Side-chain replacements in a minibinder against an EthD family reductase

The target is an EthD family reductase from Actinomycetes: MTGGVLIVESSPSSDRDTPAYHDWYQNTHIPEMLQIPGFVSARRLESLDGDTFLVIYEIEGDLEKAKAALGEAQSSGRLSRPEGVRLDPPPKVRYLRQLGG

The starting design is an 88-residue minibinder: NRYKIYMAPKGKLYVLGANSTFVSDGEVEYPEIIAPEKDIDKVIDFLKSKGEKEVMIVFVTLDDEIIERVKKAFEDAGFKVEIGWFSI

Predicted complex (target, then binder):
């Protein structure tokens, strides 16, 4: 079974929006993401300077299929509206395969 | 303003961006059109030419003025509009 991760780096839209940003990610968005085929767990991380945040989703199986399933979830209305996320610049997104597996 | 609207498998949903050109992809599974807001009428005409009557608009912007303007344009053109979000 091959797998990998989806890494998303993002920031709150402002200091004022930071509580809503974390609440949405933790209590709404991540639970919705983990219902998507292939997405099995998530870790939320903060930079040491506290300025940026990272989510690492663990993906089982084919990453291209997981990417397609995420797209389908987005386009089917199954994911809720983001709260307090800075979109300019947009989140930085990378899919990475497990090496040596 | 920059924004994108995804194209869904059913009802077709477009991805719109301020600096994007209109892209007409072949139908794989989730065809994608990226167009600036100024070209929204062309997107609507394209969807009508394909016989679509429903859209799922997936927004990558949280600007409510843009969201409502785009939603209204599709509604005025006779589409049933559902809203999605490019959450990740």
């Amino acid at each position: 079974m091959t797998g990998g991760v989806l890494i998303v780096e993002s920031s709150p839209s402002s200091d004022r929006d930071t509580p809503a940003y974390h609440d949405w990610y933790q209590n709404t968005h991540i639970p919705e993401m983990l219902q998507i085929p292939g997405f099995v767990s998530a870790r939320r991380l903060e930079s040491l300077d506290g300025d940026t945040f990272l989510v690492i989703y663990e993906i089982e199986g084919d990453l291209e299929k997981a990417k397609a399933a995420l797209g389908e979830a987005q386009s089917s209305g199954r994911l809720s509206r983001p709260e307090g996320v800075r979109l300019d610049p947009p989140p930085k997104v990378r899919y990475l395969r497990q090496l040596g597996g | 303003n920059r924004y994108k609207i995804y194209m869904a498998p059913k009802g077709k949903l477009y991805v719109l961006g301020a600096n994007s050109t209109f892209v007409s992809d072949g139908e794989v599974e989730y065809p994608e059109i990226i167009a600036p807001e100024k070209d929204i009428d062309k997107v609507i005409d394209f969807l009508k030419s394909k016989g679509e009557k429903e859209v799922m608009i997936v927004f990558v912007t949280l600007d409510d003025e843009i969201i409502e303007r785009v939603k209204k344009a599709f509604e005025d053109a006779g589409f049933k509009v559902e809203i999605g979000w490019f959450s990740i």

The site includes a target helix running through K67 to S76, the long loop after it, and a pocket involving target L6, V8, H29, Y57, L70 and V93. The binder starts with its C-terminal I88 in that pocket, its sheet against target S75, and its L62, D64 and W85 around target R81. All structures here are predicted, and every binding outcome is computed from their interfaces rather than measured.

The first candidate is M56R, in the binder's fourth strand, where the methionine rests against target S75 and S76. Predicted affinity for the target improves, and the replacement is carried forward. The arginine still lies against target S75 and adds a salt bridge to target E72, while binder W85 gains a backbone-to-backbone hydrogen bond with target Q74. Arginine probably suits this spot because its long stem can pack much as methionine does while its tip reaches the acid.

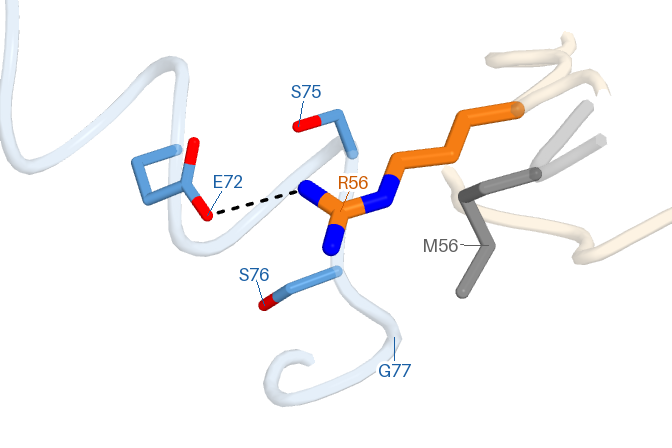
M56R beside target E72, S75 and S76, with the old side chain in gray, the new one in orange and target residues in blue. Each close-up shows one of several predicted models, with close polar atoms joined by dashes; the text goes by what most predictions agree on, which may be fewer bonds.

I88V shortens the binder's terminal residue, whose side chain contacts target L6, V8, L70 and V93 and whose backbone hydrogen-bonds to target H29 and Y57. Compared with the best design so far, it produces about equivalent predicted binding, so I88 stays. Valine keeps both hydrogen bonds and touches target V8, P91 and V93. The pocket seems to accept either branched hydrophobic residue.

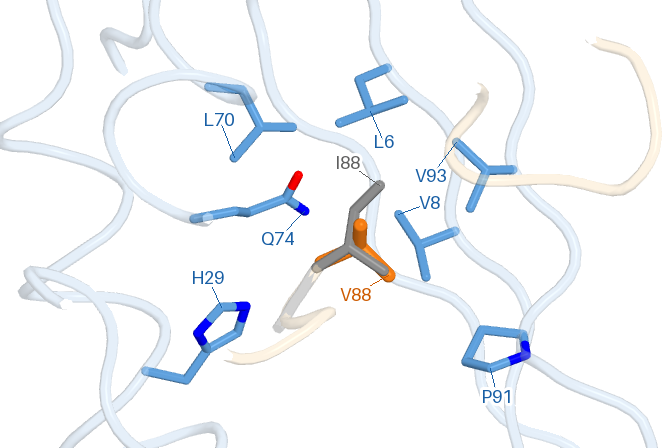
I88V among target L6, V8, H29, L70, P91 and V93.

Next door in the binder's tail is S87V. The serine sits against target W24 and L79, hydrogen-bonds to the backbone of target S80, and uses its own backbone to bond to target Q74. Binding drops, per the model, and serine is retained. Valine adds contacts with target H29 and P82 but loses the bond to target S80. The pose shifts, taking binder V58 off target S75 and binder W85 off target S80, which suggests that the branched side chain is awkward to fit.

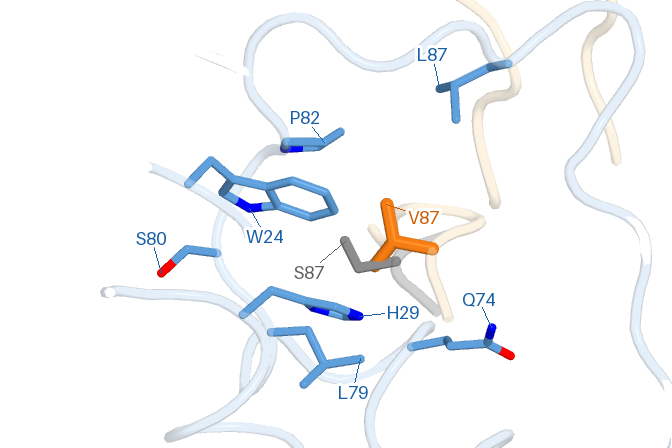
S87V with target W24, H29, Q74, L79, S80 and P82.

F86Q replaces a tail phenylalanine that only grazes target Q74, P82 and P91. This replacement strongly disfavors predicted binding and is dropped. The model cannot place the binder reliably, so there are no new contacts to read. One possibility is that the ring helps shape the tail, a job that light contact with the target would not reveal.

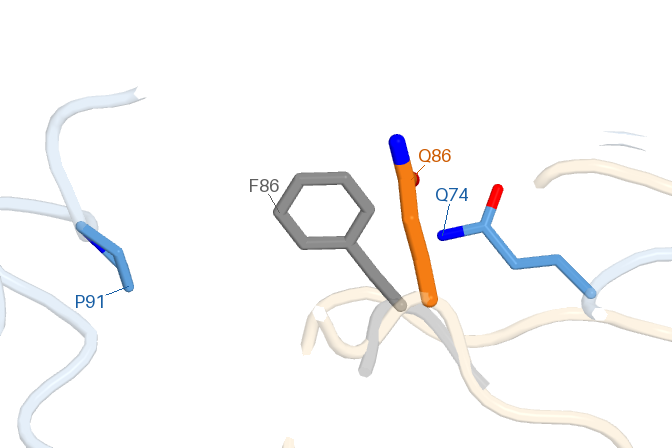
F86Q near target Q74 and P91.

K10A/S87G trims both a binder loop lysine that leans on target D88 and the tail serine next to target W24, L79 and S80. This variant's modelled grip is about as tight as before, and neither replacement is kept. A10 has no lasting target contact, and G87 holds only its backbone bond to target Q74. In a shifted pose, binder F86 gains a backbone hydrogen bond to target Q74 and contacts with target P82 and L87. These gains may offset the losses, though the two replacements cannot be judged separately.

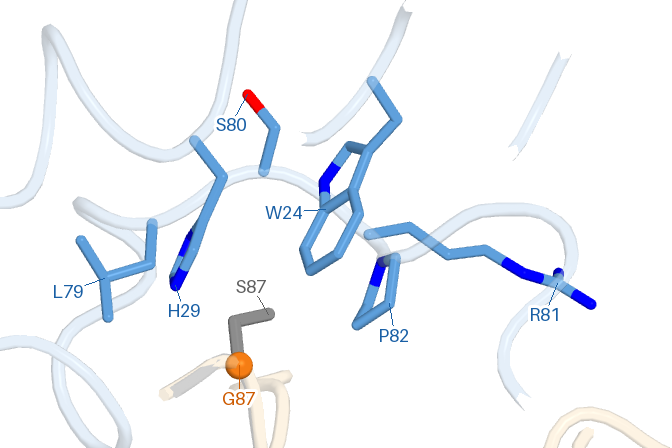
S87G with target W24, H29, L79 and S80.

S49E puts an acid in the binder's first helix, where the serine has no regular contact with the target. Predicted affinity is essentially unchanged, so S49 stays. The glutamate does not engage the target either, which is probably why it matters little, although binder I88 picks up a contact with target P91.

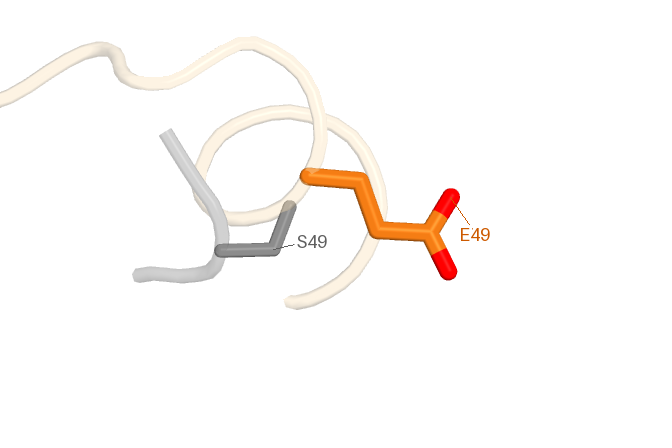
S49E, with no target residue close enough to draw.

D64L/S87R changes the aspartate in the binder's second helix that forms a salt bridge with target R81, along with the serine bonded to the backbone of target S80. Against the best design so far, the pair produces far looser predicted binding and is set aside. No dependable pose emerges. Leucine cannot form the salt bridge, and arginine may be too large for the serine's space, so either or both could be responsible.

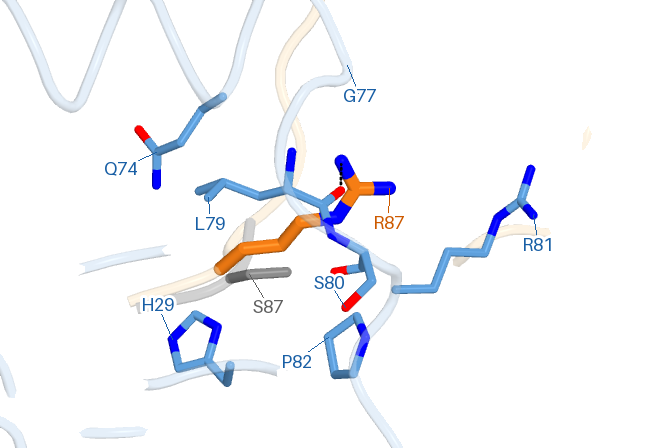
S87R with target H29, Q74, L79, S80 and R81.

K10V/G84H replaces the binder lysine beside target D88 and a fifth-strand glycine that just brushes target Q74, S75 and G77. Binding falls, per the model, and the pair is not carried forward. The binder's placement is uncertain. Histidine may crowd the end of the target helix, but this candidate cannot separate that from the change at the lysine.

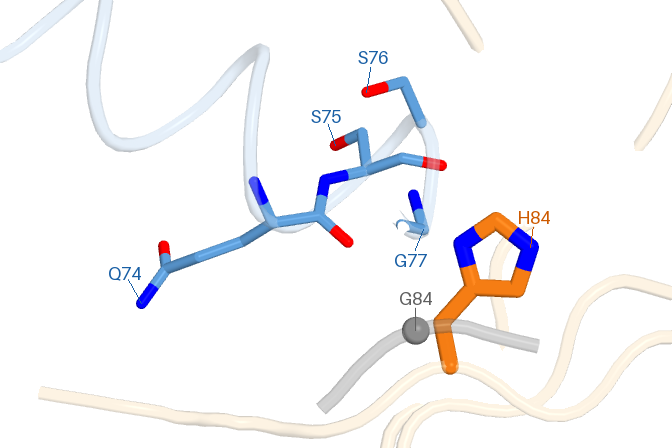
G84H beside target Q74, S75, S76 and G77.

K4V/F86Y alters a lysine in the binder's first strand that lies against target S75, and the tail ring that skims target Q74, P82 and P91. Together the replacements favor predicted binding, and both join M56R. V4 keeps the contact with target S75, Y86 lightly touches the ring's former neighbors plus target V93, and binder I88 gains contact with target P91. Valine generally suits strands and tyrosine preserves the aromatic ring, but the contacts change little and neither replacement can take the credit alone.

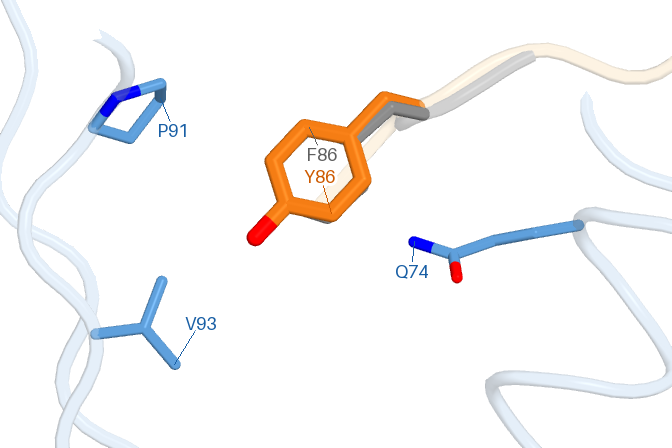
F86Y near target Q74, P91 and V93.

G84H now comes by itself, at the binder glycine lying just within reach of target Q74, S75 and G77. The variant's predicted grip is looser than before, so glycine stays. Histidine presses against target S75 and G77 and hydrogen-bonds to the latter's backbone, and the binder's tail gains some contact. However, binder R56 loses its salt bridge to target E72 and trades its packing and hydrogen bond with target S75 for a bond to that residue's backbone. The added bulk appears to cost more nearby than it earns locally.

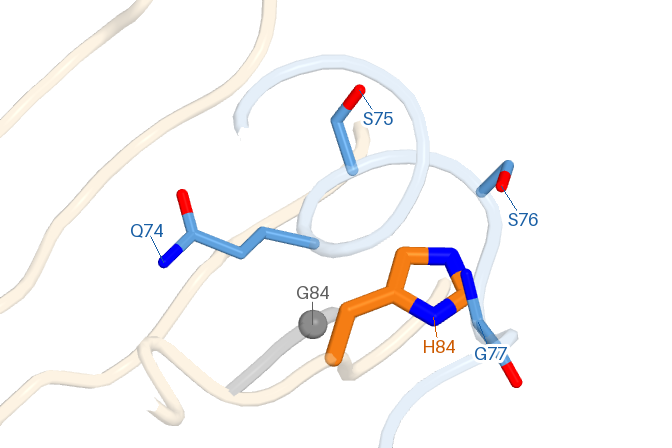
G84H with target Q74, S75, S76 and G77.

K12F/G84Q pairs another replacement of that lightly contacting glycine with one in the binder's second strand, where K12 forms a salt bridge with target D88. Predicted affinity is greatly reduced, and both are discarded. The model finds no convincing pose. Losing the charge pair and crowding the target helix are both plausible causes.

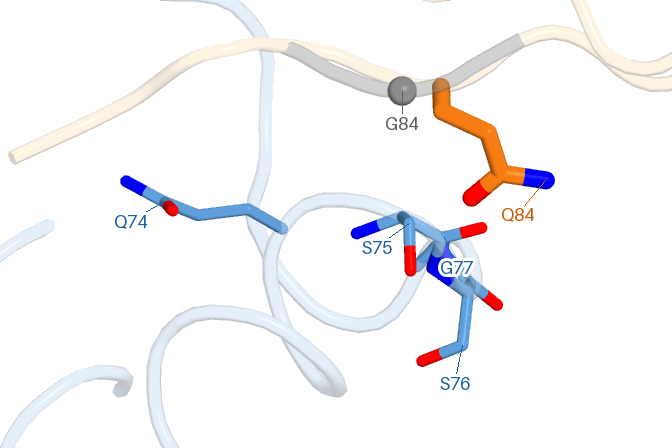
G84Q beside target Q74, S75, S76 and G77.

Y14Q, also in the binder's second strand, removes a ring that rests on target P89 and P90. Compared with the best design so far, it produces tighter predicted binding and is kept. The glutamine itself makes no consistent target contact. Instead, binder P9 meets target D88, binder F22 meets target K67, and binder D25 hydrogen-bonds to the backbone of target V93. Removing the ring may let these binder loops settle closer.

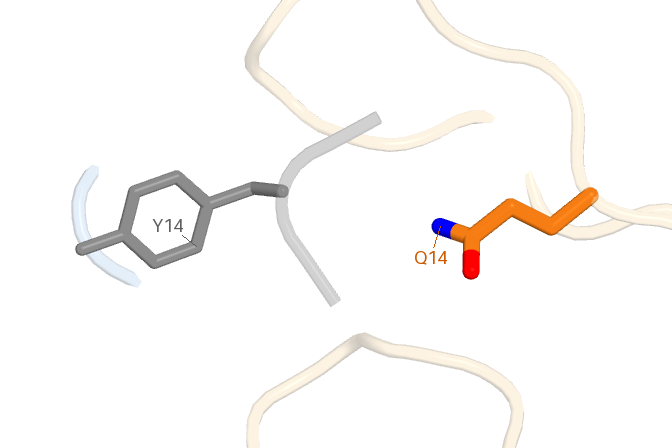
Y14Q, with the old binder laid onto the new pose and no target residue close enough to draw.

G84S places a small side chain on the binder's fifth-strand glycine, which now grazes target Q74 and S75. Binding drops sharply, per the model, and G84 is retained. Serine hydrogen-bonds to the backbone of target G77, but the contacts just gained by binder P9, F22 and D25 disappear. Taken with the histidine result, this suggests that the position needs glycine's lack of bulk or its backbone freedom.

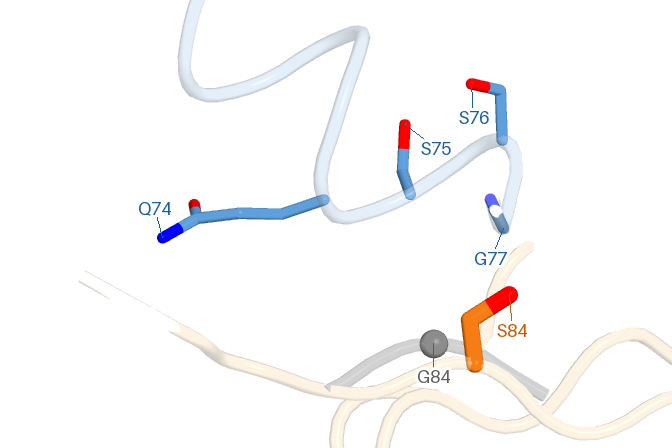
G84S beside target Q74, S75, S76 and G77.

Y6F takes the hydroxyl off a tyrosine in the binder's first strand that lightly touches target G71 and Q74. The replacement disfavors predicted binding and is not kept. Phenylalanine brushes only target Q74, and binder F22 loses contact with target K67. The hydroxyl may help seat the sheet against the target helix, though no specific hydrogen bond accounts for this.

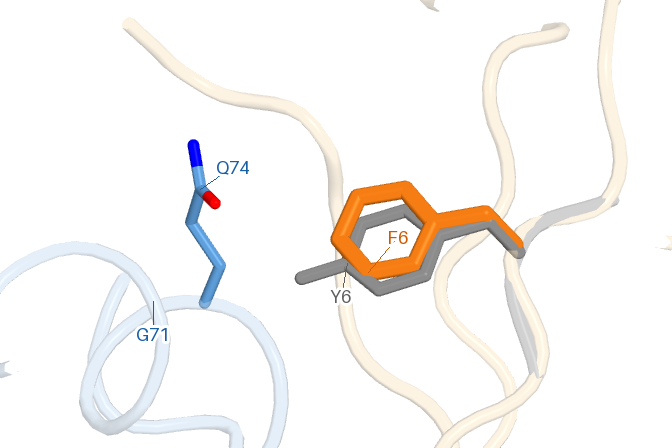
Y6F near target G71 and Q74.

I67L changes a residue in the binder's second helix that has only marginal contact with target R81. The variant's modelled grip is far looser than before, so I67 stays. Leucine has no stable target contact. Binder R56 gains a bond to the backbone of target S75, while binder P9, F22 and D25 lose their contacts. The local change hardly explains so large an effect, but different branching might disturb the binder's own packing.

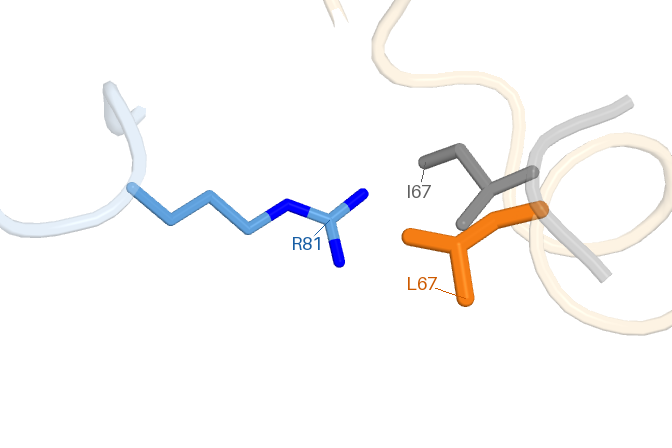
I67L near target R81.

R56E reverses the charge of the binder arginine that pairs with target E72, hydrogen-bonds to target S75 and lies against target S75 and S76. Predicted affinity is much reduced, and arginine stays. Glutamate still touches and hydrogen-bonds to target S75, and binder S87 gains contact with target P82, but the salt bridge goes, as do the contacts of binder P9, F22 and D25. Repulsion from target E72 is the likely cause, consistent with arginine also outperforming neutral methionine.

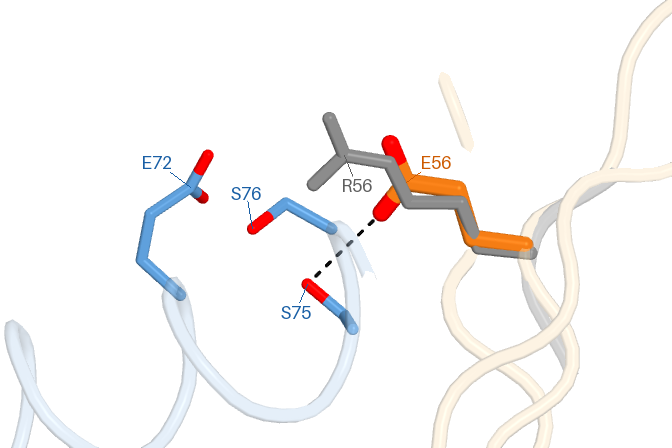
R56E beside target E72, S75 and S76.

The best design overall is K4V/Y14Q/M56R/F86Y, which has a confidently modelled interface and is predicted to bind far better than the start: NRYVIYMAPKGKLQVLGANSTFVSDGEVEYPEIIAPEKDIDKVIDFLKSKGEKEVRIVFVTLDDEIIERVKKAFEDAGFKVEIGWYSI

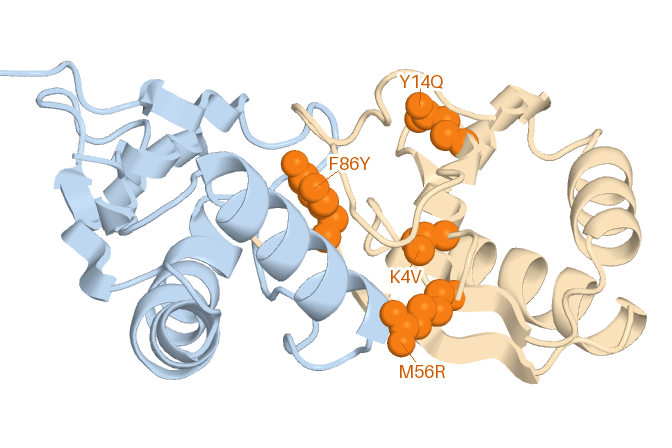
The whole final complex, with the target in pale blue, the binder in pale orange and the side chains that differ from the start as orange spheres.

For this target, the predictions favor a binder tail that ends in a branched hydrophobic residue, isoleucine or valine at 88, with its backbone bonded to target H29 and Y57. They favor a small residue at binder position 87, where serine beats valine, and an aromatic ring over glutamine at 86. Binder W85, L62 and D64 hold the target loop around R81 in the model, although none was varied alone.

Along the target helix, the predictions favor arginine at binder position 56 facing target E72, glycine at binder 84 and tyrosine at binder 6, with binder V4 and V58 resting on target S75. The benefit of V4 and Y86 is known only as a pair. Elsewhere in the binder, glutamine is preferred to tyrosine at 14, apparently because the loops can then reach the target, and isoleucine is preferred to leucine at 67. The predictions argue against an acid at binder 56, extra bulk at 84 or 87, and replacements that gain a local contact at the expense of the rest of the interface.